The target is an archaeal DNA-binding transcriptional regulator of the Lrp family, or possibly one domain of it. The site spans a helix, the loop that follows it and the neighboring β-strands, and the binder is a nanobody.

Target sequence: MSVGFVLINVTPGKERDVFDLLLKEPDIPEIYPLFGEYDLIAKVMVKDFDQLSDIVFNRIRKINGVTDTKTLTGGKF

Starting nanobody: QLQLVESGGGLVQAGGSMRLSCAASRNYDFSSMGWHRQAPGKQRELVAKILLGYIYYADSVKGRFTISRDNTKNTVYLQMNSLKVEDTAVYYCAASQLLDLNEYWGQGTQVTVSS

Predicted starting complex, target first:
């Protein structure tokens, strides 16, 4: 199981459109608007790192309005 | 071990109604709870989700299904009205809490809509 926290920047004015698109994603149980350096954070839950990479590159970064992403992987003690 | 327990599935005639329930085995502050379904030979799809105050419905169920949540019982419901044969599937409850890396899924409940 791989959990990614994806920080997302969007073109100004596209925040809600991107939020709504990601809200419907089955592998993204949570998406939140942020203040500060990034506009949104998505929690991505998938089976492995290859699937996480696929979601980031092919489903998040391809959305019209997404300008930048940073992926942080979840750790367990 | 926290578990999600589903109930309410079964056989129903087209045009009928059914209510699914999913309860956490102990109190937990889930930020997201929702329903997915998988029909035979099809990909699993998100049907409805509550994320804090945001609600999503798939286009295929919008206007017919209502998701609701009882925060005091950590329970999510799916009220399914005007059921169609194409709603036939195994329905799965899922939940998430932001920093919790565990996966929370129910066992699935069969919903069969006969014509």
């Amino acid at each position: 199981m791989s959990v990614g926290f994806v920080l997302i920047n969007v073109t100004p004015g596209k925040e809600r459109d991107v939020f709504d698109l990601l809200l419907k994603e089955p592998d993204i149980p949570e998406i939140y608007p942020l203040f500060g350096e990034y506009d949104l954070i998505a929690k991505v839950m998938v089976k492995d790192f290859d699937q996480l990479s696929d979601i980031v590159f092919n489903r998040i970064r391809k959305i019209n309005g997404v300008t930048d992403t940073k992926t942080l992987t979840g750790g367990k003690f | 071990q926290l578990q999600l327990v589903e109930s309410g599935g079964g056989l129903v005639q087209a045009g009928g109604s059914m209510r699914l329930s999913c309860a956490a085995s102990r109190n937990y502050d889930f930020s997201s709870m929702g329903w997915h379904r998988q029909a035979p030979g099809k990909q699993r799809e998100l049907v409805a989700k509550i994320l804090l105050g945001y609600i999503y419905y798939a286009d295929s169920v919008k206007g017919r299904f209502t998701i609701s949540r009882d925060n005091t019982k950590n329970t999510v419901y799916l009220q399914m009205n005007s059921l169609k044969v194409e709603d036939t599937a195994v329905y799965y409850c899922a939940a998430s809490q932001l920093l919790d890396l565990n996966e929370y899924w129910g066992q699935g409940t069969q919903v069969t809509v006969s014509s």

All structures and outcomes here are predictions rather than measurements, and real binding may differ. Residues are numbered sequentially along each chain, not by an antibody scheme.

At the outset, the nanobody's CDR2 covers a largely hydrophobic patch formed by target F19, L23, I31 and Y32. CDR1 hydrogen-bonds around target E30, while CDR3 engages target E30 and K43 and reaches across the strands. Framework residues H36 and L46 rest against target P26. Each variant is made from, and compared with, the best design so far.

The first variant combines S32->P in CDR1 with D100->N in CDR3, and computed binding goes down sharply. Originally, S32 hydrogen-bonds to the backbone of target P29, and the D100 backbone bonds to target K43. The variant has no reliable predicted placement. Proline lacks both a hydroxyl and a backbone NH, making it a plausible cause, but the two mutations are not separated.

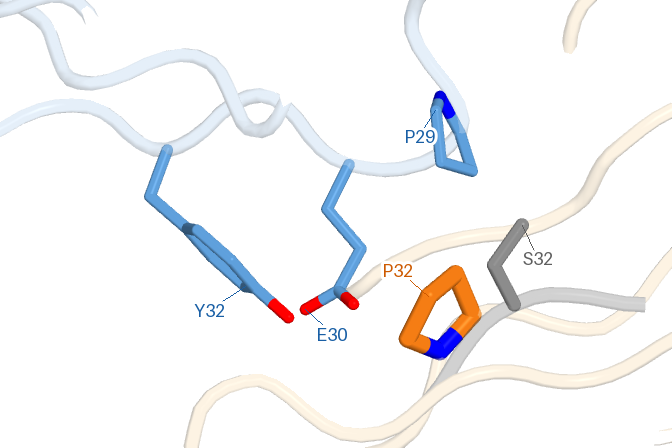
S32->P beside target P29, E30 and Y32, with the old side chain in gray, the new one in orange and target residues in blue. Dashes in these pictures mark polar contacts in a single prediction; a bond that most other predictions lack is treated as absent in the text.

L51->Y with S96->L scores far below the starting design. In CDR2, L51 nestles among target L23, E30, I31 and Y32, while S96 in CDR3 hydrogen-bonds to target E30 and K43. The new binding mode is uncertain. Both replacements are larger and may crowd the interface, and leucine has no hydroxyl to offer the charged pair.

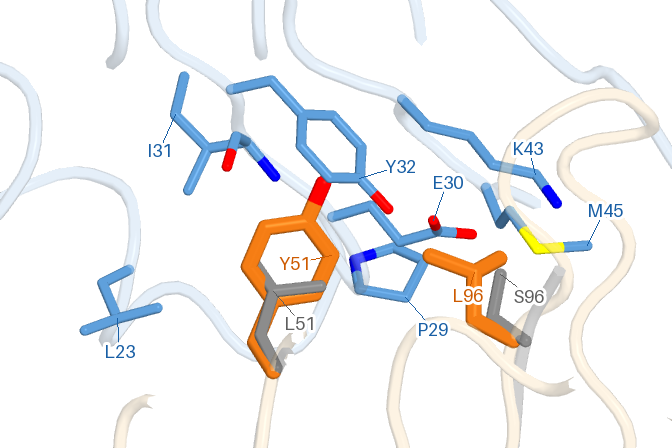
L51->Y and S96->L laid onto the earlier pose, near target L23, E30, Y32 and K43.

D100->S leaves computed binding about level and is not kept. Serine preserves the backbone bond to target K43 and adds another hydrogen bond to it. Binder L99 gains contacts with target F5, E30 and Y32, but binder S32, S96 and Q97 give up contacts around target P29 and E30, so gains and losses may cancel.

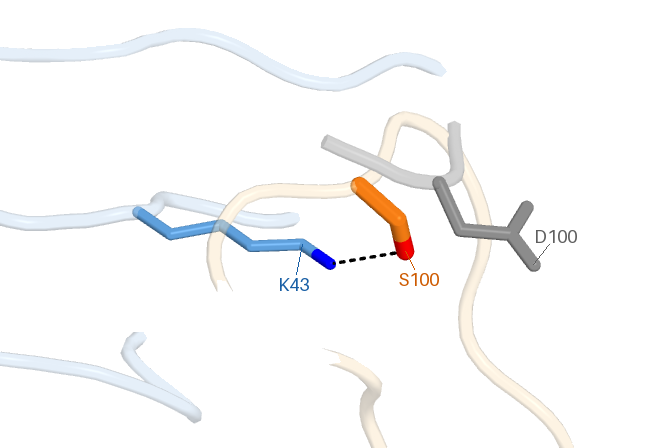
D100->S next to target K43.

Pairing S32->T with N102->Q is strongly disfavored by the calculation. S32 sits against target P29 and E30, whereas N102 in CDR3 only grazes target M45 and K76. Threonine keeps the hydroxyl, but its extra methyl may not fit. Without a dependable model of this complex, neither mutation can be singled out.

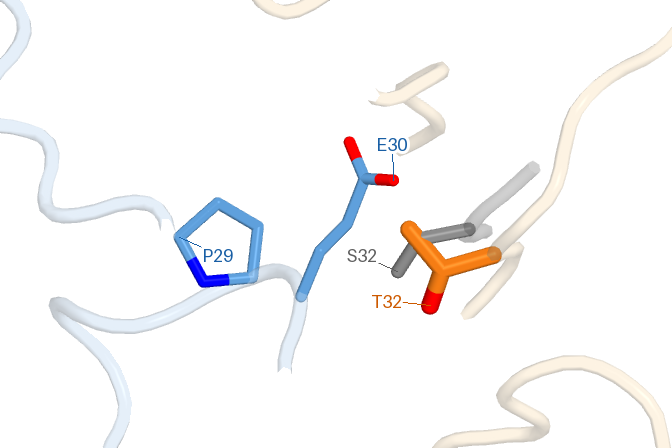
S32->T beside target P29 and E30.

The variant carrying Y56->E and S96->D underperforms badly in silico. Y56 in CDR2 had lain against target L23 and K24, and the new contacts cannot be assigned with confidence. Glutamate gives up the ring's broad surface, while aspartate at 96 may be repelled by target E30 despite having target K43 nearby.

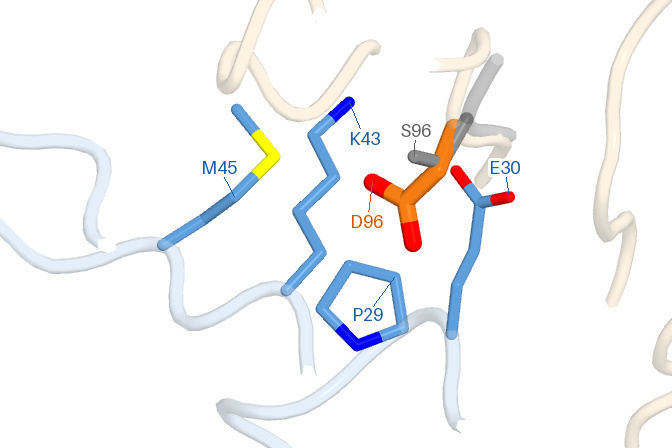
S96->D laid onto the earlier pose, among target P29, E30, K43 and M45.

With K49->M and Y56->Q, computed binding drops steeply. K49 in CDR2 touches target L23 and hydrogen-bonds to the backbone of target L23 and I28, where the helix gives way to a loop. Exposed carbonyls at a helix end suit lysine's positive tip, which methionine lacks. The ring at 56 is also gone, so either loss could explain why no clear pose emerges.

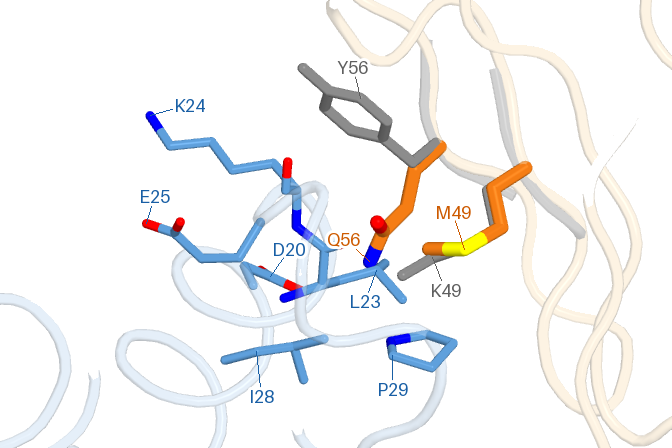
K49->M and Y56->Q laid onto the earlier pose, near target L23, K24 and I28.

Y56->F scores about the same as the starting design, and tyrosine stays. Phenylalanine makes the same contacts with target L23 and K24, suggesting that the ring does the work and the hydroxyl adds little.

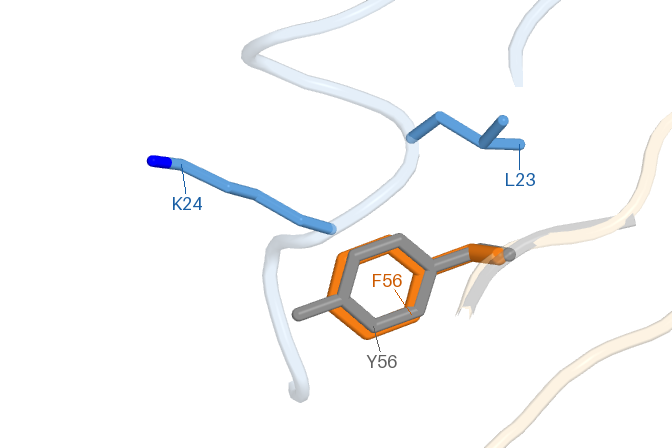
Y56->F against target L23 and K24.

S31->N in CDR1 is computed to be favorable, giving a new best design so far. Both residues hydrogen-bond to target E30 and Y32, and binder S32 now stops packing against target E30. The longer amide may reach its partners with better geometry, though the contacts alone do not explain the gain.

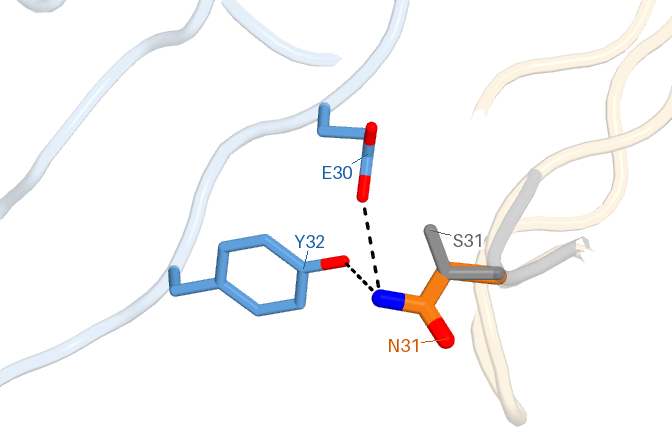
S31->N beside target E30 and Y32.

On this background, K49->V with Y54->Q is computed to be highly unfavorable. Valine cannot reproduce lysine's bonds to the target backbone, and glutamine removes a CDR2 ring that leans on target F19. Either change might unseat the loop, and the nanobody's position becomes uncertain.

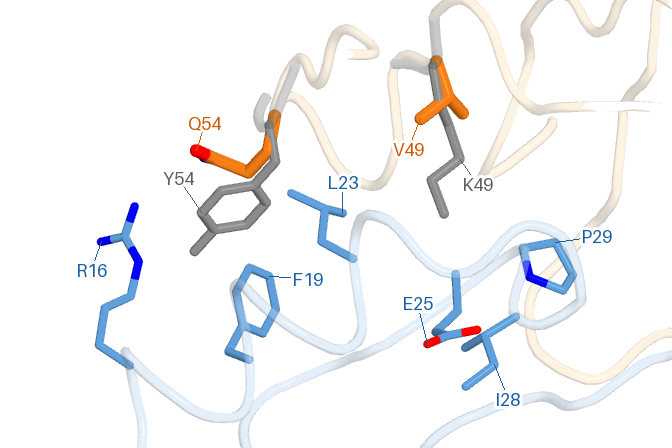
K49->V and Y54->Q laid onto the earlier pose, near target F19, L23 and I28.

L51->R sends computed binding far down. Leucine had fitted between target L23, I31 and Y32, and no trustworthy pose remains with arginine. Although target E30 is close enough to suggest a salt bridge, this spot appears to need a compact, nonpolar side chain.

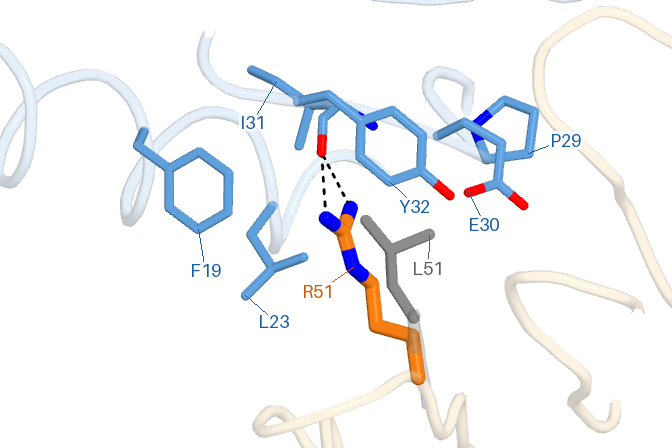
L51->R among target L23, E30, I31 and Y32.

N31->S together with E103->Q scores far below the best design so far. The restored serine still bonds to target E30 and Y32, while CDR3 position 103 shifts from target M1 to target P29 and M45. Binder S96 and L98 both lose hydrogen bonds to target K43. Undoing the earlier gain probably accounts for part of the drop, and a loosened CDR3 may add to it.

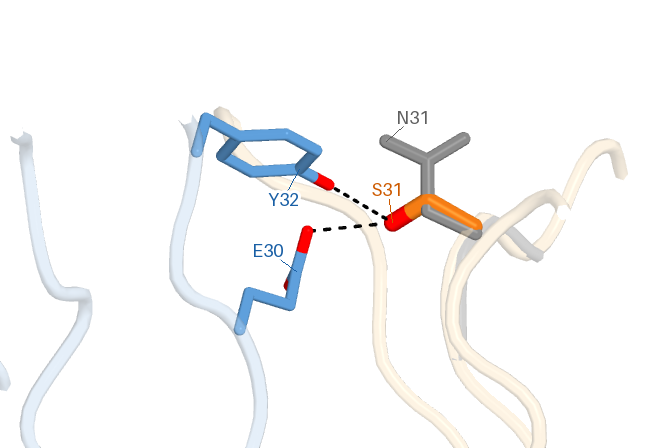
N31->S beside target E30 and Y32.

K49->A, made alone, is heavily disfavored by the calculation. Alanine cannot reach the backbone of target L23 and I28, and the complex is no longer convincingly modelled. This isolates the lysine's importance and fits the methionine and valine variants, which also lack its hydrogen-bond donor.

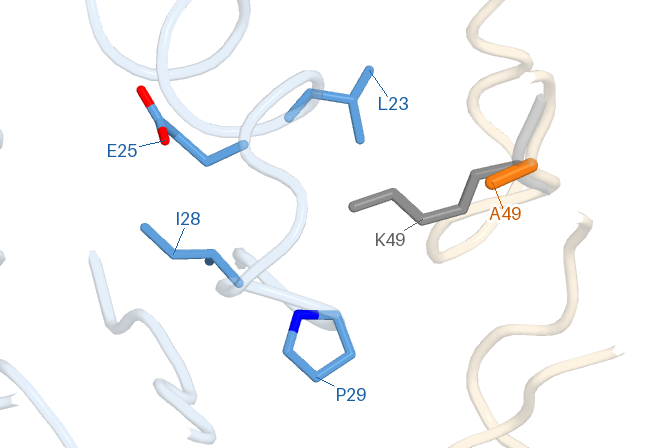
K49->A laid onto the earlier pose, near target L23, E25, I28 and P29.

S96->Y underperforms in silico. The ring lies against target P29, E30 and M45, but serine's hydrogen bonds to target E30 and K43 disappear, and binder H36 leaves target P26. The extra surface apparently does not repay those losses.

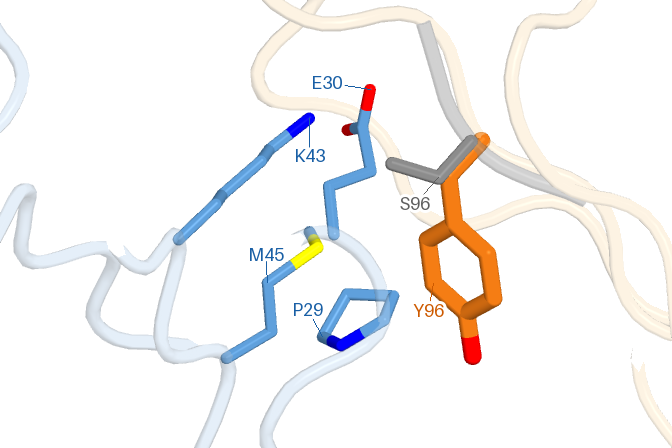
S96->Y among target P29, E30, K43 and M45.

Y54->W outperforms the best design so far in silico and is carried forward. Tyrosine at this stage touches only target F19, whereas tryptophan spreads across target F19, L23, Y32 and P33. The larger ring probably helps by covering more of the hydrophobic surface between helix and strand.

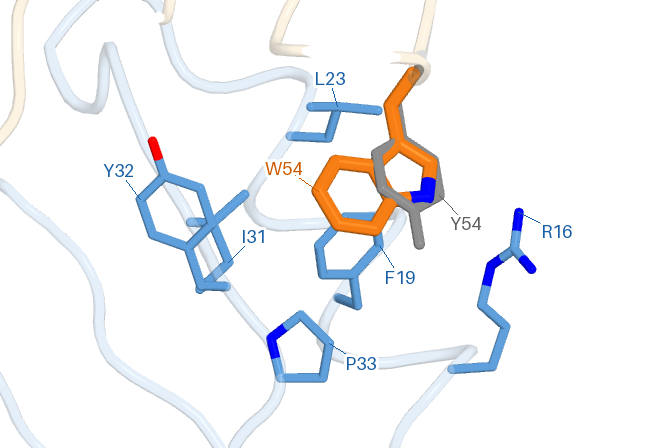
Y54->W against target F19, L23, Y32 and P33.

For L98->R in CDR3, computed binding falls a long way. Leucine contacts the rings of target F5 and Y32, and its backbone bonds to target E30 and K43. Arginine retains only the bond to target E30, and binder Q97 loses its own bond to that residue. A long, charged side chain seems poorly suited to this aromatic patch.

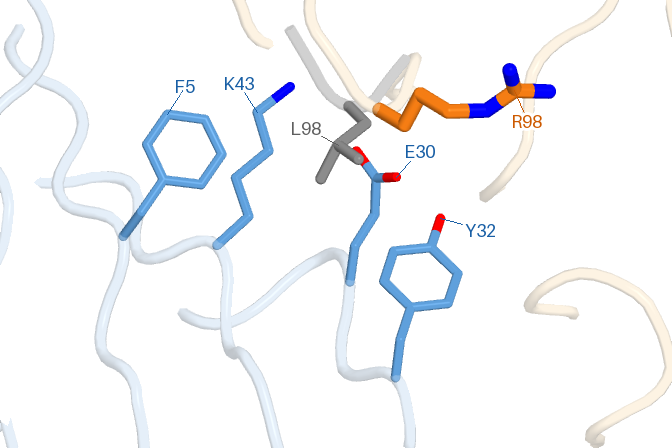
L98->R near target F5, E30, Y32 and K43.

Q97->T with E103->W is favored by the calculation, and both mutations are kept. T97 preserves the backbone bonds to target E30 and K43. Where glutamate touched only target M1, W103 also covers target D27, P29 and M45. Binder N102 gains a backbone bond to target K43, while binder L98 loses its backbone bonds and its contact with target F5. Broader packing by tryptophan is a plausible explanation, but neither mutation is tested alone.

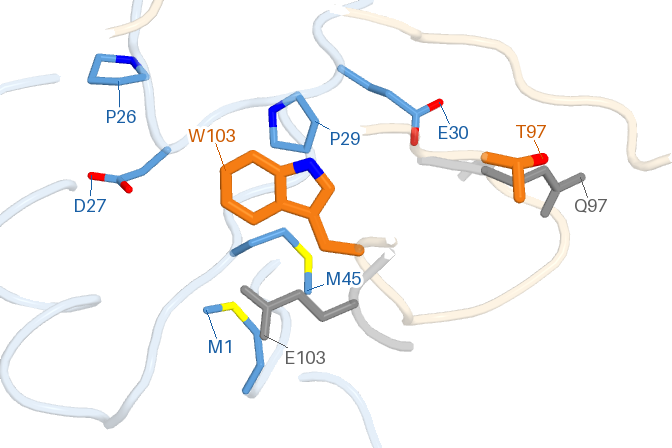
E103->W and Q97->T with target M1, D27, P29, E30 and M45.

The best design overall carries S31->N, Y54->W, Q97->T and E103->W. It scores far above the start in predicted binding, and its interface is modelled with confidence.

Final nanobody: QLQLVESGGGLVQAGGSMRLSCAASRNYDFNSMGWHRQAPGKQRELVAKILLGWIYYADSVKGRFTISRDNTKNTVYLQMNSLKVEDTAVYYCAASTLLDLNWYWGQGTQVTVSS

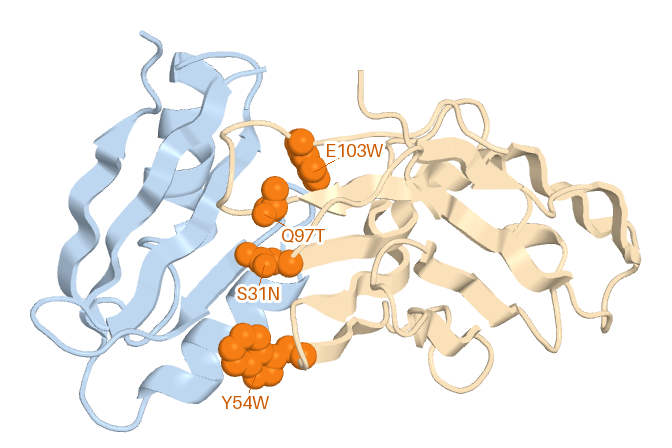
The whole final complex, with the target in pale blue, the binder in pale orange and side chains that differ from the start as orange spheres.

For this target, the predictions favor a closely fitted polar center with hydrophobic packing on either side. In the center, they prefer asparagine at binder position 31, small serines at 32 and 96, and a CDR3 backbone that bonds to target E30 and K43. They also favor lysine at 49 for the target's helix end, and leucines at 51 and 98 beside target Y32.

Around the edges, the favored side chains are aromatic: tryptophan at 54, tyrosine or phenylalanine at 56, and tryptophan at 103 in company with threonine at 97. The predictions argue against removing the lysine, replacing either leucine with arginine, or trading the hydrogen bonds at 96 for bulk. Changes at 32 and loss of the rings at 54 or 56 also look risky, though that evidence comes only from paired mutations.